# Fitting a minibinder's sheet to a HicB-like antitoxin

The starting design was a 91-residue minibinder that laid four β-strands against a bacterial protein containing a HicB-like antitoxin domain. All structures and binding outcomes described here were predicted by computer, and none was measured.

Target sequence: MAAKKIATQRYNIIYRPEPEGGFTVLVPSLPGCITWGKTLPEAKKMAIEAIRLYIETLQEAGEAAPQDAEVLASSVDVPVVSNKNNRKPALSHA

Starting binder: SFKEFVKKLYEKLKEKLKEKGINVRLNESDDGYQILIAVKSKRIIYDFFIKKNGEEFFIRVGRPDKEPVIIRANENTDIDDVVEEIIEYMQ

A model of the two together, with the target as the first chain:
Amino acid sequence: MAAKKIATQRYNIIYRPEPEGGFTVLVPSLPGCITWGKTLPEAKKMAIEAIRLYIETLQEAGEAAPQDAEVLASSVDVPVVSNKNNRKPALSHA
Amino acid sequence: SFKEFVKKLYEKLKEKLKEKGINVRLNESDDGYQILIAVKSKRIIYDFFIKKNGEEFFIRVGRPDKEPVIIRANENTDIDDVVEEIIEYMQ
């Protein structure tokens, strides 16, 4: 069979806004696969390219890529006792 | 030109990092280029965003837990100096 079989594999990603702008993309199942993009759509594109290269590099070395589990994500609001350092806007003694 | 600078940088990195388990890839981004270096032995992707602003070239080297490093260059910059800086970052 000469043609490669194309299959879509799922990898969960997390976006982290950076103080200097843009978004870091973390891939929990691929801890060393960390990328950055100027906007959310760009960060996603760059992450896809990085994930593909990561997987390709493992395959070339004869290793199987990790598989992501299904993930359910949610948010909770938690009451806490207020501190005087509200939201830590990078407050320092300078 | 900017495109020629990036292509030379990419080719020099590929040559310098020529060993098993290291792959270098060049991608286009919206306002520049991305160079990815995958090192299997470390299970790491190094991500370099490269853009032009006026006559200056900027190479952003992201750090997972540190401030990003910016390498500045222009059309006259010795590519080997930039390659050396990138490789030192990877140490």

The binder's first two strands crossed a target helix bearing Glu42, Met46 and Leu53. Its third and fourth strands met the target's stretch from Gly32 to Trp36, while binder arginines paired with surrounding glutamates. Each variant was made from the best design so far, called the baseline.

## Along the helix and its acidic rim

S29N+Q34S changed binder Ser29 and Gln34, on the first and second strands, which both rested on target Met46. In this variant, the predicted bond with the target was far weaker than in the baseline. No reliable binding mode emerged, and either mutation could have been responsible.

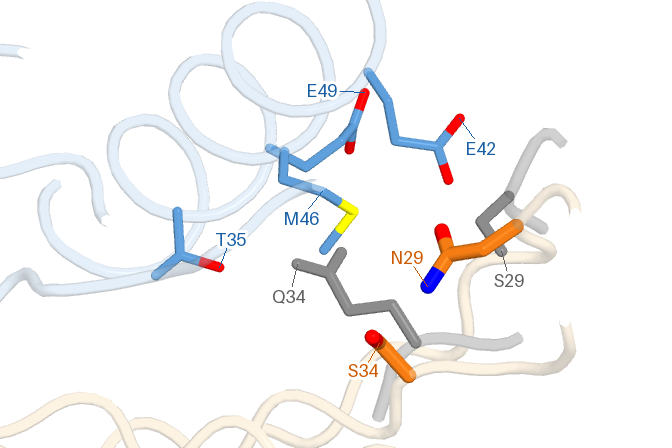
S29N+Q34S near target Glu42 and Met46, with old side chains in gray, new ones in orange and target residues in blue. These views use one predicted model apiece and draw its polar contacts as dashes; the description keeps to bonds found in a majority of the models.

D30N+I44Y+I45Y altered a loop and the third strand. Binder Asp30 had made a backbone hydrogen bond to target Glu42, and Ile44 had grazed the surface. Binder Ile45 had paired backbones with target Gly32 and nestled against Cys33, Leu53 and Tyr54. Predicted affinity was severely compromised. The binder could not be placed with confidence, perhaps because the tyrosines were too bulky.

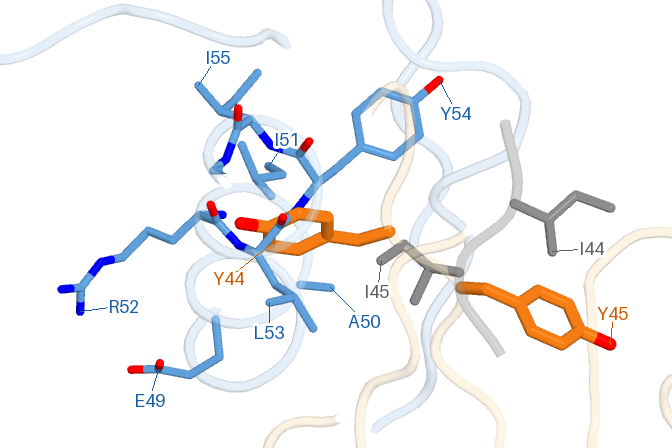
I44Y and I45Y laid onto the earlier pose, beside target Ala50, Leu53 and Tyr54.

R43T+R60S replaced binder arginines that formed salt bridges with target Glu63 and Glu20, respectively; the latter arginine also leaned on target Trp36. The modelled interface was likely far worse than the baseline's. No convincing complex formed, suggesting that this acidic rim favored positive charge at one or both positions.

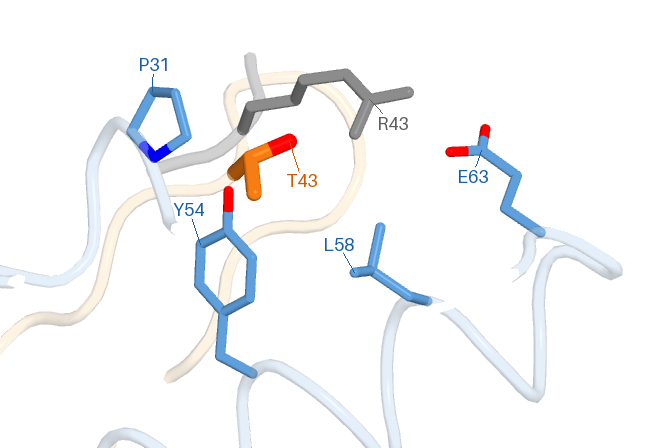
R43T with target Tyr54, Leu58 and Glu63.

In R25A+L36N+P68A, binder Arg25 had touched target Leu53 and paired with Glu56, binder Leu36 had covered target Glu49, Ala50 and Leu53, and binder Pro68 had brushed target Glu20. Binding was predicted to be far weaker, with no dependable pose. Putting polar asparagine over a greasy patch was one plausible cause.

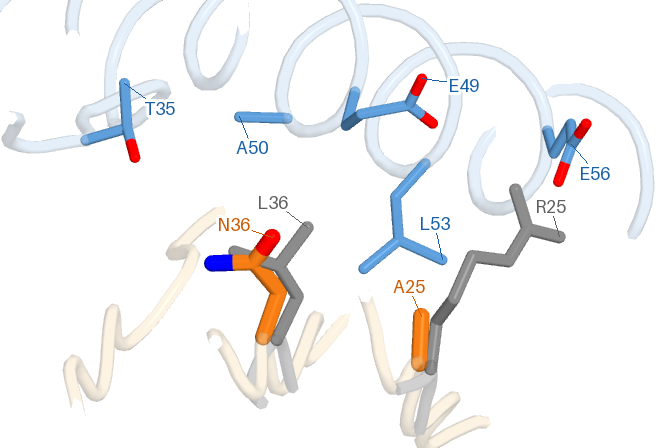
L36N and R25A with target Ala50, Leu53 and Glu56.

## Around target Trp36 and Glu42

F49Y added a hydroxyl to binder Phe49, a third-strand residue lying against target Trp36. Predicted affinity improved, and the variant became the baseline. Tyr49 lay against the same tryptophan, so the contacts did not explain the gain.

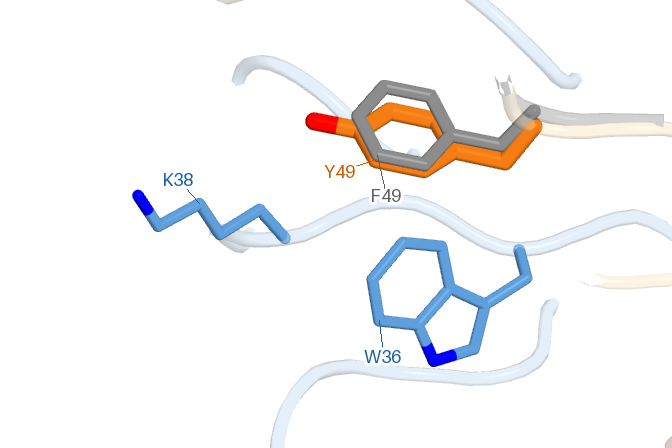
F49Y beside target Trp36 and Lys38.

D30E+Y49F removed that hydroxyl and lengthened binder Asp30, which sat against target Glu42 and by now also formed a salt bridge with Lys45. The computed interface was likely worse than the baseline's. Binder Phe49 still touched target Trp36, while Glu30 kept its backbone hydrogen bond but lost the salt bridge and stayed near the like-charged target Glu42. Undoing F49Y probably contributed.

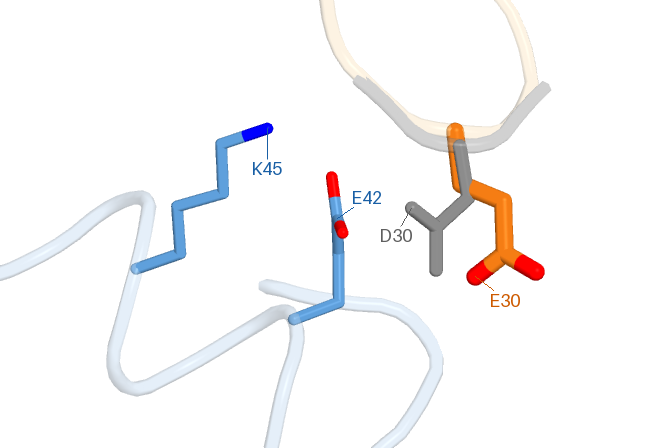
D30E with target Glu42 and Lys45.

D30E+D31Y+K40A combined the same Asp30 mutation with two other loop changes. Binder Asp31 had paired with target Lys38, and binder Lys40 had reached across target Thr57 and Ala61 to pair with Glu63. The predicted bond was stronger, and all three mutations were carried forward.

Glu30 now only skimmed target Glu42, while Tyr31 spread over target Lys38, Thr39 and Glu42, and Ala40 tucked against target Thr57 and Leu58. Binder Ser29 and Tyr49 both gained hydrogen bonds to Glu42. Better packing and less charge repulsion may have outweighed the lost salt bridges, though no single mutation could be credited.

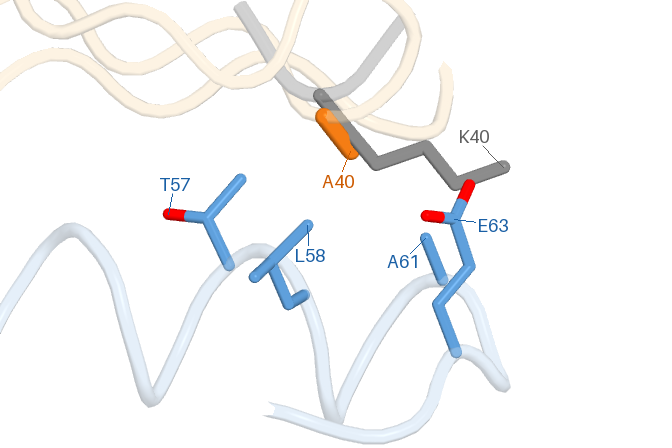
K40A among target Thr57, Leu58, Ala61 and Glu63.

S29L replaced the binder serine that hydrogen-bonded to target Glu42 and touched Met46. Predicted affinity fell sharply. Leucine kept only the methionine contact, and binder Tyr31 lost its packing. A larger side chain with no hydroxyl apparently disrupted the fit around Glu42.

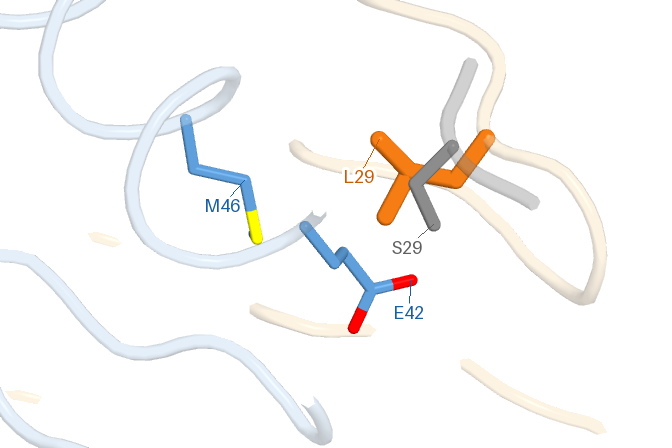
S29L beside target Glu42 and Met46.

Q34F+Y49R changed binder Gln34, which touched target Met46 and hydrogen-bonded to its backbone, and binder Tyr49, which spanned target Trp36 and Glu42. The modelled interface was likely much poorer, and no trustworthy pose was found. Phenylalanine lacks glutamine's polar tip, and arginine may have been a poor substitute for an aromatic ring.

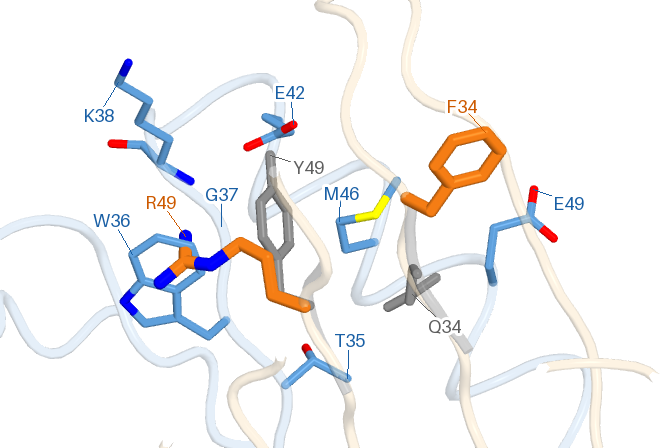
Q34F+Y49R laid onto the earlier pose, near target Trp36, Glu42 and Met46.

## The helix face and the neighboring strand

R25M+L36R+D47A changed binder Arg25 and Leu36, both on target Leu53, along with third-strand Asp47, which touched target Thr35 and hydrogen-bonded to the backbone of Trp36. The bond was predicted to be far weaker than the baseline's. The binder's placement became uncertain; burying arginine's charge and deleting that hydrogen bond were both possible causes.

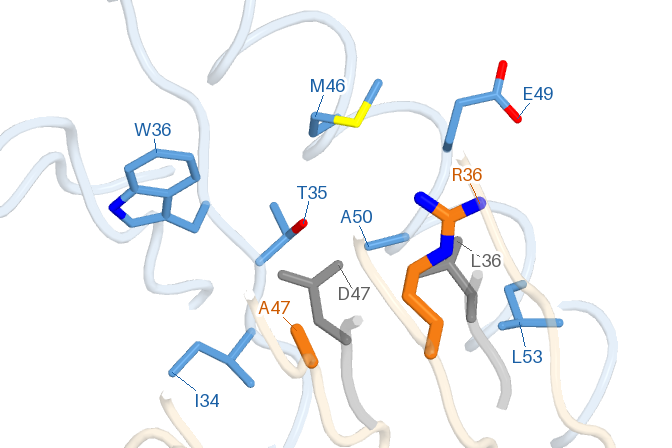
L36R and D47A with target Thr35, Trp36, Ala50 and Leu53.

I44V+D47L+R60S trimmed the binder's lightly engaged Ile44 and replaced Asp47 and Arg60, which together held target Thr35, Trp36 and Glu20. Expected affinity was heavily compromised. The pose shifted: Leu47 settled on target Cys33 and Ile34, Val44 and Ser60 made no lasting contact, and binder Ser29 let go of target Glu42. The lost polar links may have kept the sheet aligned.

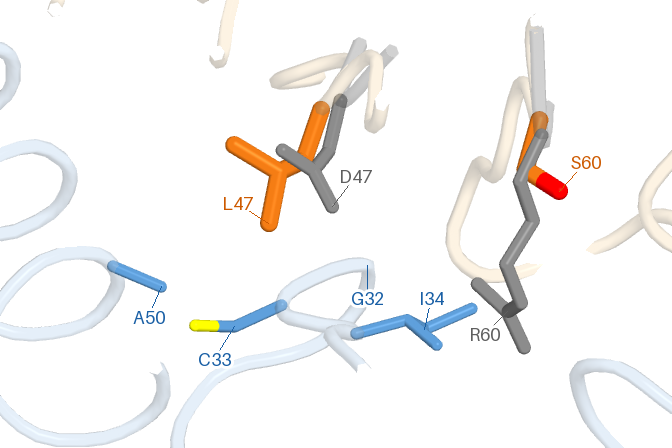
D47L and R60S, with the old binder laid onto the new pose, near target Cys33 and Ile34.

R25L+D47G exchanged binder Arg25, the partner of target Glu56, and Asp47, which held the target strand. The computed interface was likely far worse. Leu25 still covered target Leu53 but made no salt bridge, Gly47 hardly reached target Ile34, and binder Tyr49 lost target Glu42. Hydrophobic contact alone seemed unable to replace the polar pairings.

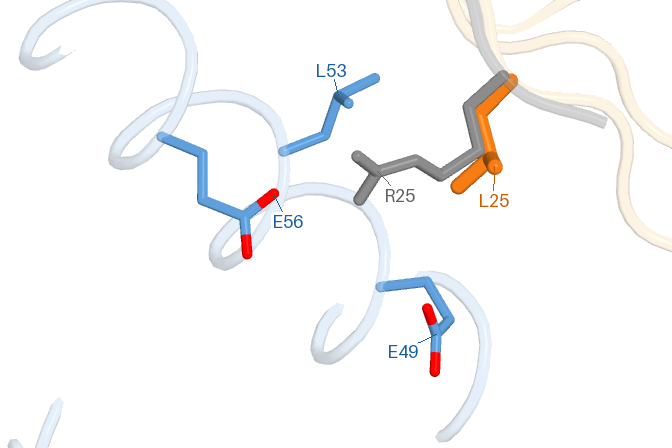
R25L with target Glu49, Leu53 and Glu56.

N27F+L36I+A40D ran along the target helix, where binder Asn27 met Glu49, binder Leu36 covered the patch around Ala50, and binder Ala40 met Thr57 and Leu58. Predicted binding was much weaker, with no well-defined complex. A new carboxylate near target Leu58 and Glu63 could have been costly, as could either change in shape.

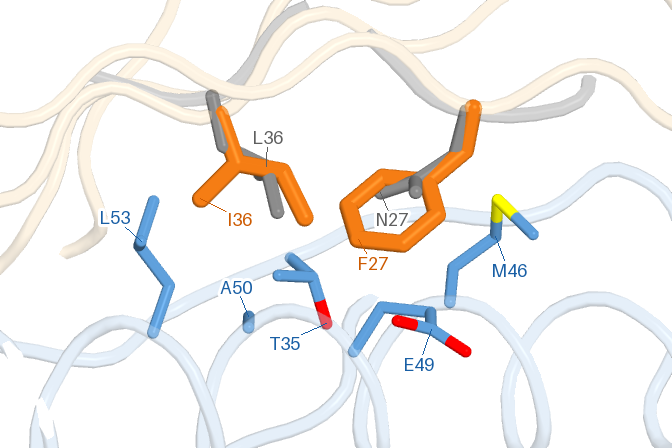
L36I and N27F laid onto the earlier pose, near target Glu49, Ala50 and Leu53.

D47E+G62L lengthened the binder acid facing target Thr35 and Trp36 and gave a side chain to fourth-strand Gly62, which had made no stable contact. Predicted affinity improved, making this the new baseline. Glu47 kept the hydrogen bond to the Trp36 backbone and added one to Thr35, while Leu62 covered target Ile34, Thr35 and Trp36. The acid's longer reach, the leucine's filling of unused space, or both could explain the gain.

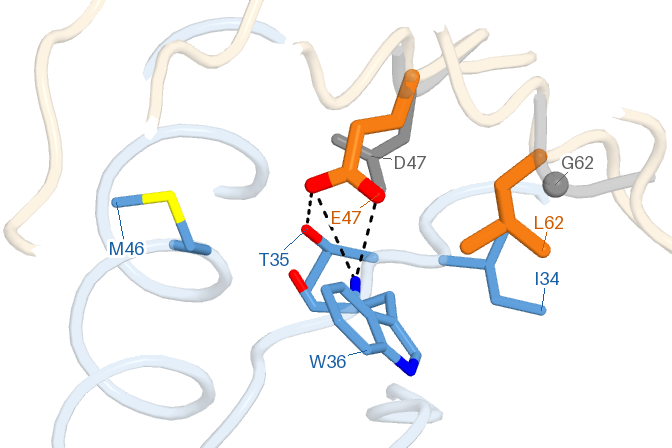
D47E+G62L with target Ile34, Thr35 and Trp36.

## Contacts around target Leu53 and Met46

N23K+Y31D+I45M touched separate parts of the interface. Binder Asn23, on the first strand, had hydrogen-bonded to target Thr57 and Glu60; Tyr31 had covered target Lys38, Thr39 and Glu42; and Ile45 had sat against target Cys33, Leu53 and Tyr54. The modelled interface was likely worse than the baseline's.

Lys23 gained a salt bridge to target Glu60, and Met45 kept isoleucine's contacts while adding target Ala50. Asp31 regained target Lys38 but brought negative charge close to Glu42, which lost its hydrogen bond with binder Ser29. That disturbance may have outweighed the additions.

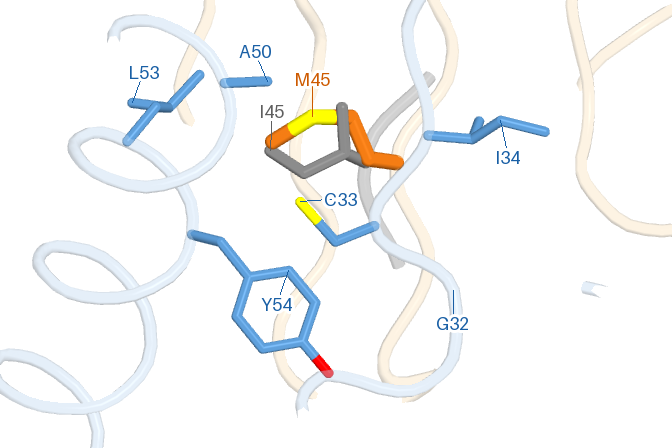
I45M among target Cys33, Ala50, Leu53 and Tyr54.

Q34V replaced binder Gln34, whose hydrogen bonds by now linked target Thr35 and the backbone of Met46. In this variant, the predicted bond with the target was far weaker. Valine still touched Met46 but made neither hydrogen bond, and binder Ser29 lost target Glu42. The position seemed to need both reach and polarity, consistent with the earlier serine and phenylalanine variants.

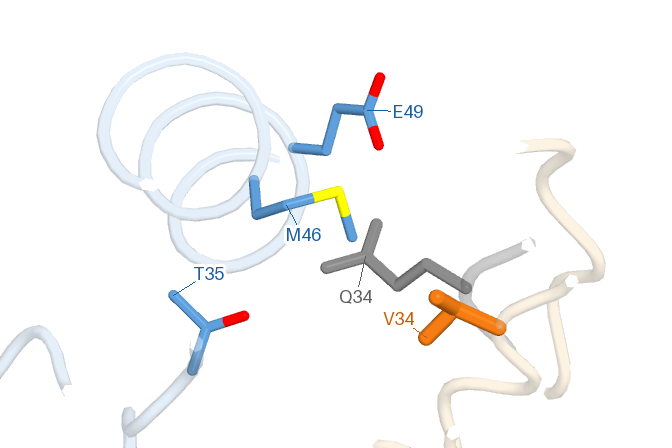
Q34V with target Thr35, Met46 and Glu49.

S29L was tried again on the newer baseline, where binder Ser29 still contacted target Glu42 and Met46. Predicted affinity was again severely compromised. Leucine retained only Met46, while binder Tyr31 lost target Thr39 and binder Gln34 lost its hydrogen bond to the helix. As before, the extra bulk appeared to unsettle neighboring contacts.

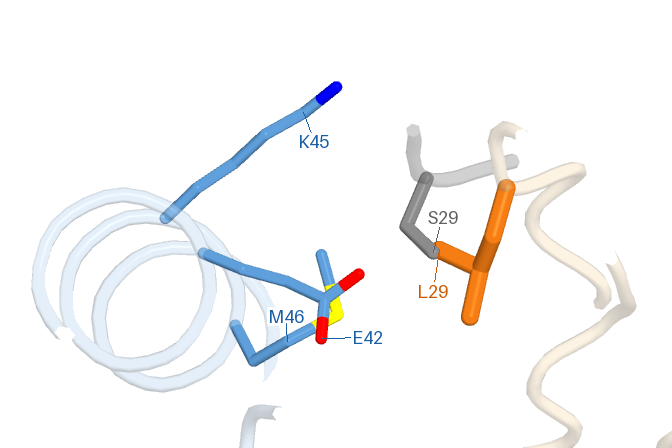
S29L with target Glu42, Lys45 and Met46.

## The whole interface

The best design carried D30E+D31Y+K40A+D47E+F49Y+G62L. It was predicted to bind far better than the starting design, with a confidently modelled interface.

Final binder: SFKEFVKKLYEKLKEKLKEKGINVRLNESEYGYQILIAVASKRIIYEFYIKKNGEEFFIRVLRPDKEPVIIRANENTDIDDVVEEIIEYMQ

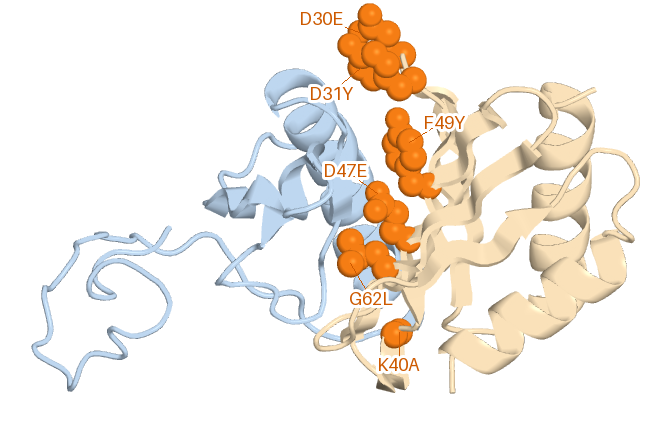
The final complex, with the target in pale blue, the binder in pale orange and side chains that differ from the start as orange spheres.

The predictions favored a precise polar fit around target Glu42 and Met46. Single mutations gave the clearest evidence: small serine over leucine at binder position 29, hydrogen-bonding glutamine over valine at 34, and tyrosine over phenylalanine at 49.

Other preferences came from combined mutations and were less certain. The favored binder kept hydrophobic Leu36 and Ile45 over target Leu53, and met the target strand with acidic Glu47 and nonpolar Leu62. Its loops carried aromatic Tyr31 and small Ala40, while Arg25, Arg43 and Arg60 answered the target's glutamates.

For this target, the predictions argued against polar or charged residues at binder position 36, bulky rings at 44 and 45, removing the acid at 47 or the rim arginines, and crowding target Glu42 with negative charge. Above all, they favored keeping the hydrogen bonds at binder positions 29 and 34 over trading them for hydrophobic side chains.